On ribosome-binding factor A from Pseudomonadota, the nanobody (VHH) described here covers a short loop and parts of the neighboring helices. This surface mixes basic and acidic side chains with nonpolar ones, including a proline and a phenylalanine.

Target sequence: MPNDFSRTDRIAEQIKRELAVLISNHVKDPRVGMVSILDVKVTKDLSQAKVYFDTLQVESHDECEKGLNRAAGFLRRELGRAIKLRLTPSLQFIYDDTELKANQLSHIIDQAVASDHHSNNTD

Starting nanobody sequence: QLQLQESGPGLVKPSETLSLTCTVSGGSISDEDYTWSWIRQPPGKGLEWIGHIHYEGNANYNPSLKNRVTISVDTSKNQFSLKLSSVTAADTAVYYCARAFAYGFSEPSRGQGTLVTVSS

Computed backbone of the complex, before any changes:
Amino acid sequence: MPNDFSRTDRIAEQIKRELAVLISNHVKDPRVGMVSILDVKVTKDLSQAKVYFDTLQVESHDECEKGLNRAAGFLRRELGRAIKLRLTPSLQFIYDDTELKANQLSHIIDQAVASDHHSNNTD
Amino acid sequence: QLQLQESGPGLVKPSETLSLTCTVSGGSISDEDYTWSWIRQPPGKGLEWIGHIHYEGNANYNPSLKNRVTISVDTSKNQFSLKLSSVTAADTAVYYCARAFAYGFSEPSRGQGTLVTVSS
């Protein structure tokens, strides 16, 4: 049975699910908007969690990050109650632009293929 | 110590724009932890949330009013405002401004309210 990474992975997945609910229900900051939690990375000692998120309002992602991080203390407290951990990790929300960069690269590839008269394959 | 004071015309003609200002004292409108709200109560009915704004300019509105409502902030005057266009008699209500925490479940702090009547 996997031990350290499996436990940390299970805790990170639990945090991901609970934060999605907590943000939706209790963060009313207009800067935050529609948020998807993409990944949570927790330190081995469970003291810190980095929470990677995406937002539909890409051009205002800095404001969303500010709003989420202002709420981080409140979210940490509620997370502790929901998961019933003895020590709840501190939260840092980080905007993840991986999907945006992937779309930009895909567009560049499509333009290059089109200039060579190749058909665009669906993906 | 926080005080919220609504001001504006008490009578507005149908089809015109209702315009109200909330002056904030005993606190700063530029506090990142708060949102600034407009709420109304039509005669004999419950409270209806109109919308809220963060001082940086981001706002959310009640979907039923979204096409007619604008909330704005003037940080230099420590004020925020409501404009509701194309009013009808159904918009007659007591209008309140309020401060709420941007996260959590605390009750908003409301002003005393101001009656706005929409009439010919």

Numbering is sequential along each chain and follows no antibody scheme. The target's loop runs from Val27 to Arg31, and its helices contribute His26, Glu63, Arg70, Ala71, Phe74, Glu78 and Arg81. All structures and outcomes are computed rather than measured, each effect coming from a comparison of predicted interfaces. Every variant carries mutations in the binder and is built on, and ranked against, the incumbent, meaning the best design so far.

The first variant, p.Ala102Arg, alters a CDR3 alanine that rests against target Asp29 and forms main-chain hydrogen bonds with target Lys28 and Asp29. In the computational screen, the mutation is predicted to weaken binding greatly. No reliable binding pose emerges, possibly because a long side chain cannot fit where the two backbones run so close. The starting design remains the incumbent.

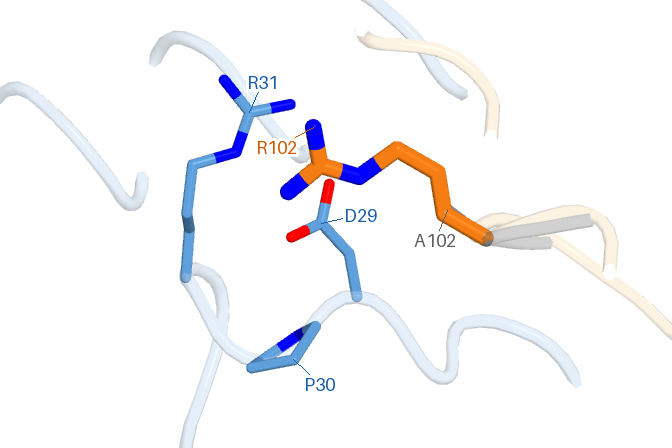
The p.Ala102Arg variant is laid onto the incumbent's pose, with the old side chain gray, the new one orange and target Asp29, Pro30 and Arg31 blue. In every panel, a dashed line is a polar contact in that particular model; the description keeps to bonds found in a majority of the models.

In CDR1, p.Asp33Gly removes a carboxylate that forms a salt bridge with target Arg70. Its effect is to lower predicted affinity sharply, and Asp33 stays. The variant cannot be placed on the target with confidence. Loss of the charge pair is a plausible cause, and glycine may also loosen the loop.

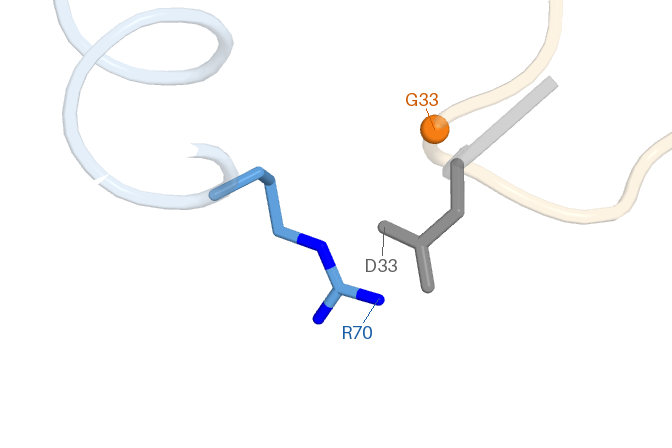
The p.Asp33Gly variant is overlaid on the incumbent's pose beside target Arg70.

The next variant combines p.Glu56Thr in CDR2 with p.Phe105Arg in CDR3. Glu56 forms salt bridges with target Arg31 and Lys66 but lies near the like charge of target Glu63, while Phe105 packs against target His26, Phe74 and Glu78. With both mutations in place, the binder is predicted to outperform the incumbent by a wide margin, and both are carried forward.

Thr56 only grazes target Arg31 and Glu63. Arg105 lies against target His26, hydrogen-bonds to it and pairs with target Glu78, although the positive target Arg81 is close. Elsewhere, binder Glu32 gains packing against target Arg31 and Arg70, and binder Asn58 loses a hydrogen bond to target Glu63. Relief of repulsion at position 56 and the new chemistry at 105 could each contribute, but this variant cannot separate them.

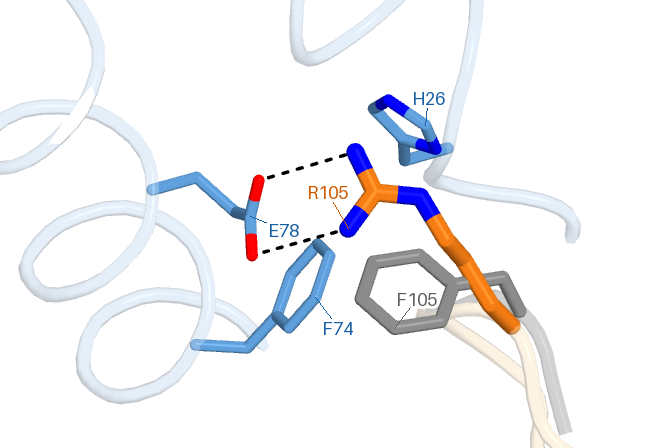
The p.Phe105Arg mutation is shown with target His26, Phe74 and Glu78.

On this new incumbent, p.Ala102Lys replaces the alanine whose backbone pairs with target Lys28 and Asp29. The screen predicts much weaker binding, and the alanine is retained. No dependable pose is obtained. Lysine could in principle pair with target Asp29, but its length probably disrupts the close approach to the loop.

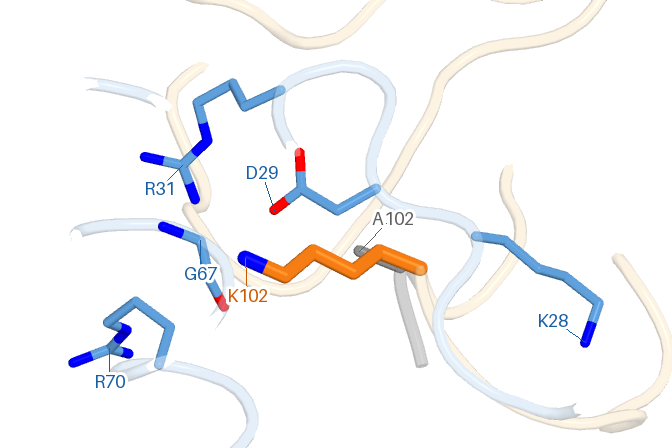
The p.Ala102Lys variant is laid onto the incumbent's pose among target Lys28, Asp29, Arg31, Gly67 and Arg70.

The mutation p.Arg105Gly removes the side chain that engages target His26 and Glu78. It leaves predicted affinity about the same, so the incumbent keeps Arg105. Glycine makes no persistent contact with the target. The arginine's interactions therefore seem to bring little net benefit, perhaps because repulsion from target Arg81 offsets them. The earlier gain may owe more to Thr56 or to the removal of Phe105.

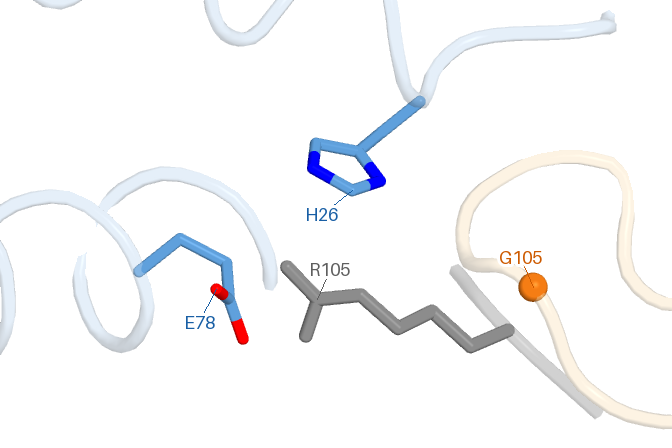
The p.Arg105Gly mutation is shown with target His26 and Glu78.

In CDR2, p.Ala59Thr enlarges a residue that only brushes target Pro30. With threonine in place, the binder roughly matches the incumbent in the predictions, and the mutation is not adopted. Thr59 makes the same marginal contact, suggesting that this position is peripheral to the interface.

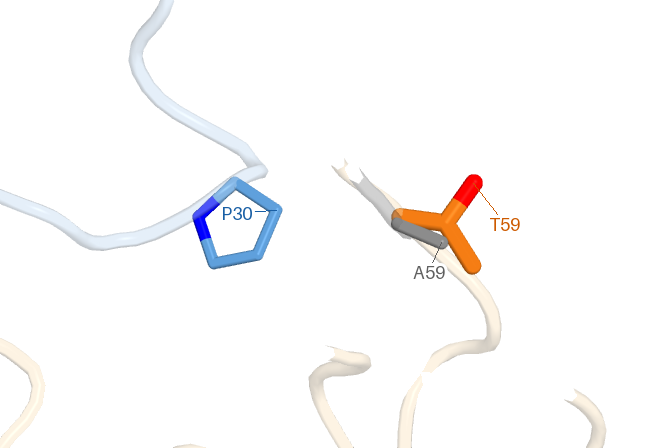
The p.Ala59Thr mutation appears beside target Pro30.

Also in CDR2, p.His52Trp replaces a histidine that sits against target Lys28 and Pro30. The mutation is computed to weaken binding severely, and His52 stays. The variant has no trustworthy pose from which to read contacts. A likely explanation is that the larger indole cannot occupy the space the imidazole fills against the loop.

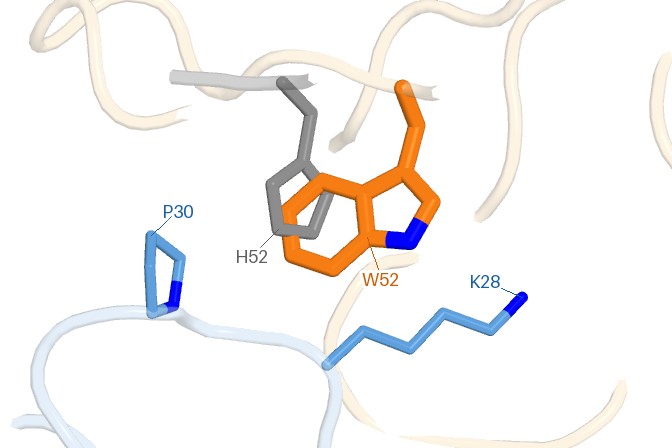
The p.His52Trp mutation is shown with target Lys28 and Pro30.

The variant p.Asn58Ser shortens a CDR2 side chain that contacts target Pro30 and Arg31. Predicted affinity is essentially unchanged, and the incumbent stands. Serine touches the same residues, while binder Glu32 loses its salt bridge with target Arg70. A small polar side chain appears sufficient to do what asparagine does here.

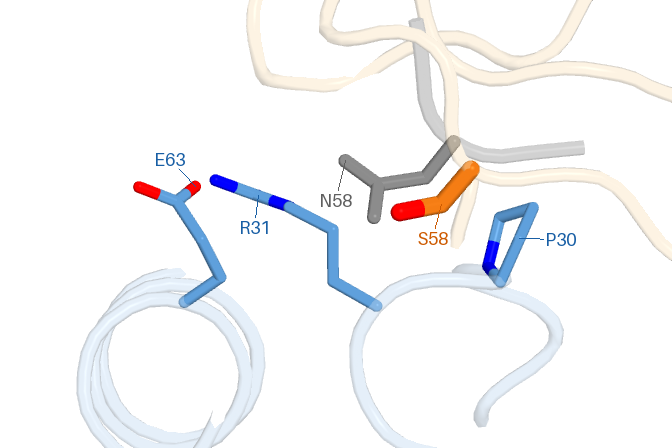
The p.Asn58Ser mutation is shown with target Pro30, Arg31 and Glu63.

At the same position, p.Asn58His exchanges the amide lying against target Pro30 and Arg31 for an imidazole. With histidine in place, the binder is predicted to outperform the incumbent, and it becomes the new one. His58 preserves that packing and also reaches target Glu63. The ring probably covers this patch more fully than asparagine or serine while remaining polar enough for its charged neighbors.

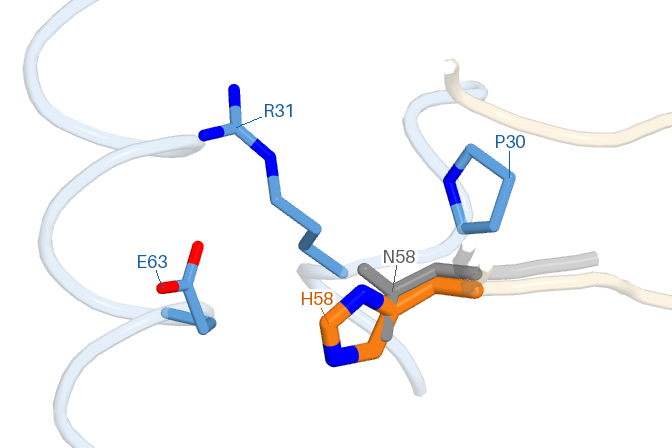
The p.Asn58His mutation is shown with target Pro30, Arg31 and Glu63.

Two tyrosines enter together in p.Glu32Tyr and p.His58Tyr. Glu32, in CDR1, packs against target Arg31 and Arg70 and forms a salt bridge with the former, while His58 touches target Pro30, Arg31 and Glu63. The screen predicts that the pair weakens binding greatly, and neither is kept.

Tyr32 retains the packing but not the salt bridge, and Tyr58 adds target Ser60 to the histidine's contacts. Binder Thr35 loses contact with target Pro30, binder Tyr103 with target Arg70, and binder Ala102 loses its main-chain bond to target Asp29. The missing charge, displacement by the bulkier rings, or both may be responsible.

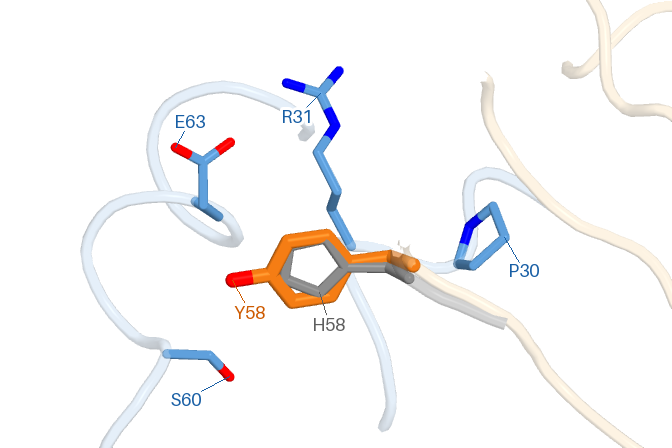
The p.His58Tyr mutation is shown with target Pro30, Arg31, Ser60 and Glu63.

In CDR3, p.Phe101Pro changes a residue that has no consistent contact with the target. The mutation raises predicted affinity and is carried forward. Pro101 makes only glancing contact with target Lys28, and binder His52 loses a hydrogen bond to that residue's backbone, so the contacts do not explain the gain. Proline restricts backbone rotation and may hold the adjacent CDR3 residues in a suitable shape.

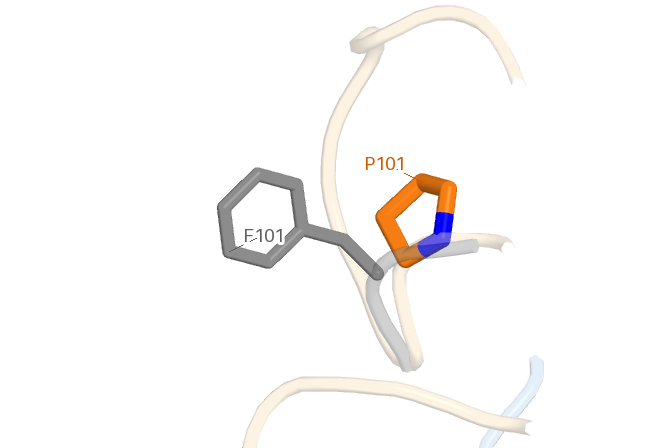
The p.Phe101Pro mutation is shown with no target residue near enough to draw.

Next to it, p.Ala102Phe puts an aromatic ring on the residue that lies against target Asp29 and pairs with the loop's backbone. With this mutation, the binder is predicted to fall far short of the incumbent, which is retained. Again no convincing pose results. Since phenylalanine is uncharged, bulk is the likeliest problem it shares with arginine and lysine.

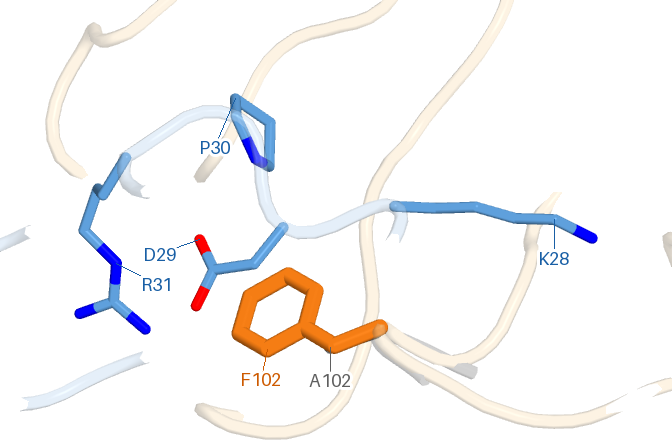
The p.Ala102Phe mutation is shown with target Lys28, Asp29, Pro30 and Arg31.

Another CDR3 variant joins p.Gly104Asp with p.Arg105Asp. Gly104 makes a main-chain hydrogen bond with target His26, and Arg105 bonds to target His26 and Glu78. In the screen, the combination is predicted to weaken binding, and it is set aside. Asp104 touches target Phe74 but lacks the main-chain bond, while Asp105 keeps a hydrogen bond to target His26 without the salt bridge. Because Arg105 seemed dispensable earlier, the loss of glycine or added negative charge near target Glu78 is the more likely cause, though neither is isolated.

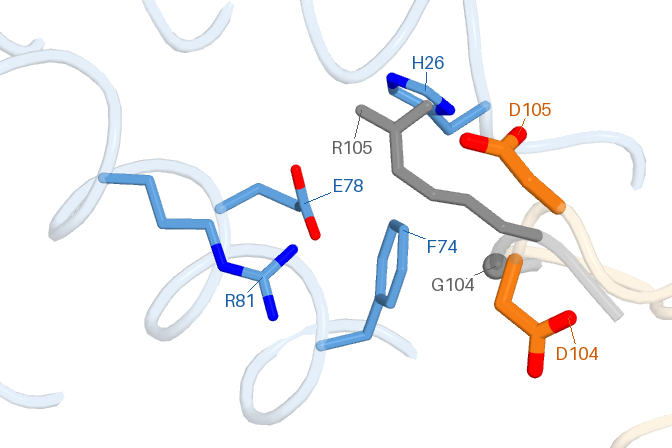
The p.Gly104Asp and p.Arg105Asp mutations are shown with target His26, Phe74, Glu78 and Arg81.

The mutation p.Tyr103Trp enlarges the CDR3 ring that nestles among target Val27, Arg70, Ala71 and Phe74. It lowers predicted affinity, so Tyr103 stays. Tryptophan contacts the same residues, leaving no obvious explanation for the decline. Its shape may simply suit this largely nonpolar patch less well.

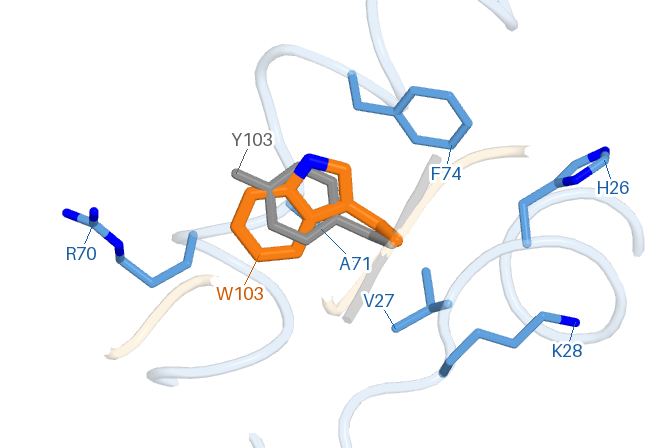
The p.Tyr103Trp mutation is shown with target His26, Val27, Lys28, Arg70, Ala71 and Phe74.

The variant p.Ala102Asn introduces a compact amide where alanine pairs with target Lys28 and Asp29. With asparagine in place, the binder is predicted to be about level with the incumbent, which keeps alanine. Asn102 retains the main-chain bond to target Lys28 and the packing against target Asp29, where another hydrogen bond replaces the main-chain pairing. Binder Tyr103 gains a bond to the backbone of target Arg70 but leaves target Val27, and binder His52 and Asn60 lose packing against target Lys28 and Pro30, respectively. A modest enlargement seems tolerable, with gains and losses roughly balancing.

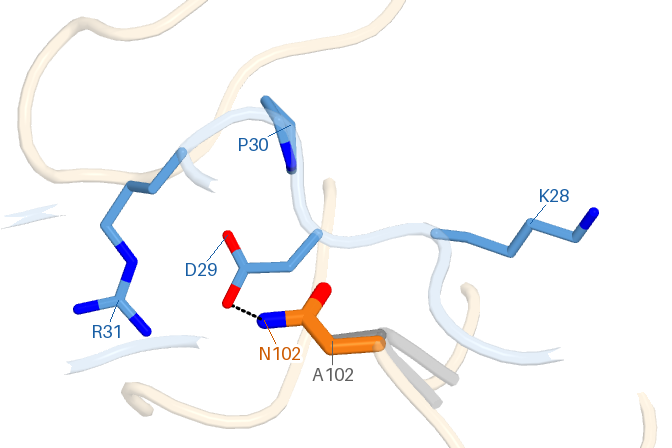
The p.Ala102Asn mutation is shown with target Lys28, Asp29, Pro30 and Arg31.

The pairing of p.Tyr103Trp with p.Arg105Thr changes both the ring against target Val27, Arg70, Ala71 and Phe74 and the arginine bonded to target His26 and Glu78. The screen predicts weaker binding, and the incumbent holds. Trp103 keeps the helical contacts but misses target Val27, Thr105 scarcely reaches target His26, and binder His52 regains its bond to the backbone of target Lys28. Tryptophan alone is already unfavorable, so it may account for the result.

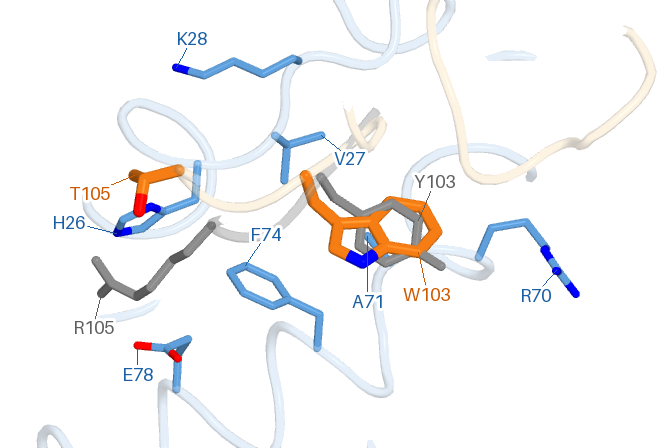
The p.Tyr103Trp and p.Arg105Thr mutations are shown with target His26, Val27, Lys28, Arg70, Ala71, Phe74 and Glu78.

In CDR1, p.Glu32Arg reverses the charge of the residue that pairs with target Arg31 and leans on target Arg70. The effect is a steep fall in predicted affinity, and Glu32 stays. Arg32 still touches target Arg70, but now brings like charges together, and the salt bridge is gone. Consistent with the tyrosine-containing variant, this suggests that the basic patch favors an acidic partner.

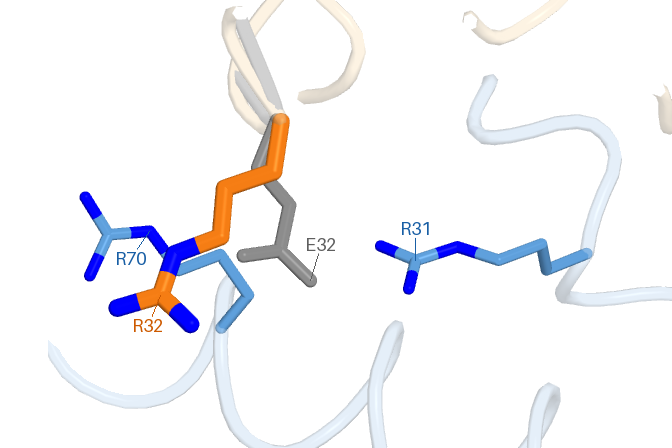
The p.Glu32Arg mutation is shown with target Arg31 and Arg70.

The mutation p.Ala102Gly strips the methyl group from the alanine resting on target Asp29. With glycine in place, the binder is predicted to underperform the incumbent by a large margin, and alanine is retained. The main-chain bonds to target Lys28 and Asp29 survive, but the packing does not. Binder Glu32 and His54 gain hydrogen bonds to target Arg31, while binder Glu32 and Asn60 lose packing against target Arg31 and Pro30, respectively. The methyl probably both fills a small space and restrains the backbone.

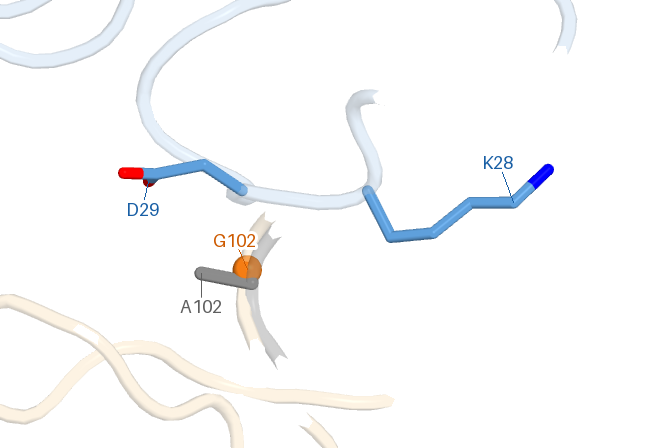
The p.Ala102Gly mutation is shown with target Lys28 and Asp29.

The best design overall carries p.Glu56Thr, p.Asn58His, p.Phe101Pro and p.Phe105Arg. It is predicted to bind far better than the starting nanobody, and its interface is modelled with confidence.

Final nanobody sequence: QLQLQESGPGLVKPSETLSLTCTVSGGSISDEDYTWSWIRQPPGKGLEWIGHIHYTGHANYNPSLKNRVTISVDTSKNQFSLKLSSVTAADTAVYYCARAPAYGRSEPSRGQGTLVTVSS

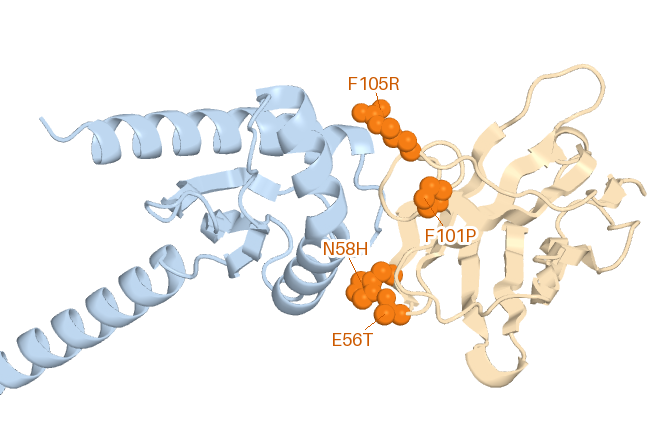
The final complex is shown with the target pale blue, the binder pale orange and the side chains that differ from the start as orange spheres.

Against this target, the predictions favor a CDR3 that pairs its backbone with target His26, Lys28 and Asp29 through binder Gly104 and Ala102. Position 102 calls for a small side chain, with alanine and asparagine about equal. Tyrosine is preferred at 103 for the patch around target Phe74, and proline over phenylalanine at 101. In CDR1, acidic residues at 32 and 33 complement target Arg31 and Arg70. In CDR2, histidines at 52, 54 and 58 gather around target Pro30, supported by binder Thr35 and Asn60, although positions 35, 54 and 60 are untested. Positions 59 and 105 show some latitude, and threonine at 56 is supported only as part of a double mutation.

The predictions argue against glycine or a large residue at binder position 102, tryptophan at 52 or 103, loss of either CDR1 contact carboxylate at 32 or 33, and paired aspartates at 104 and 105.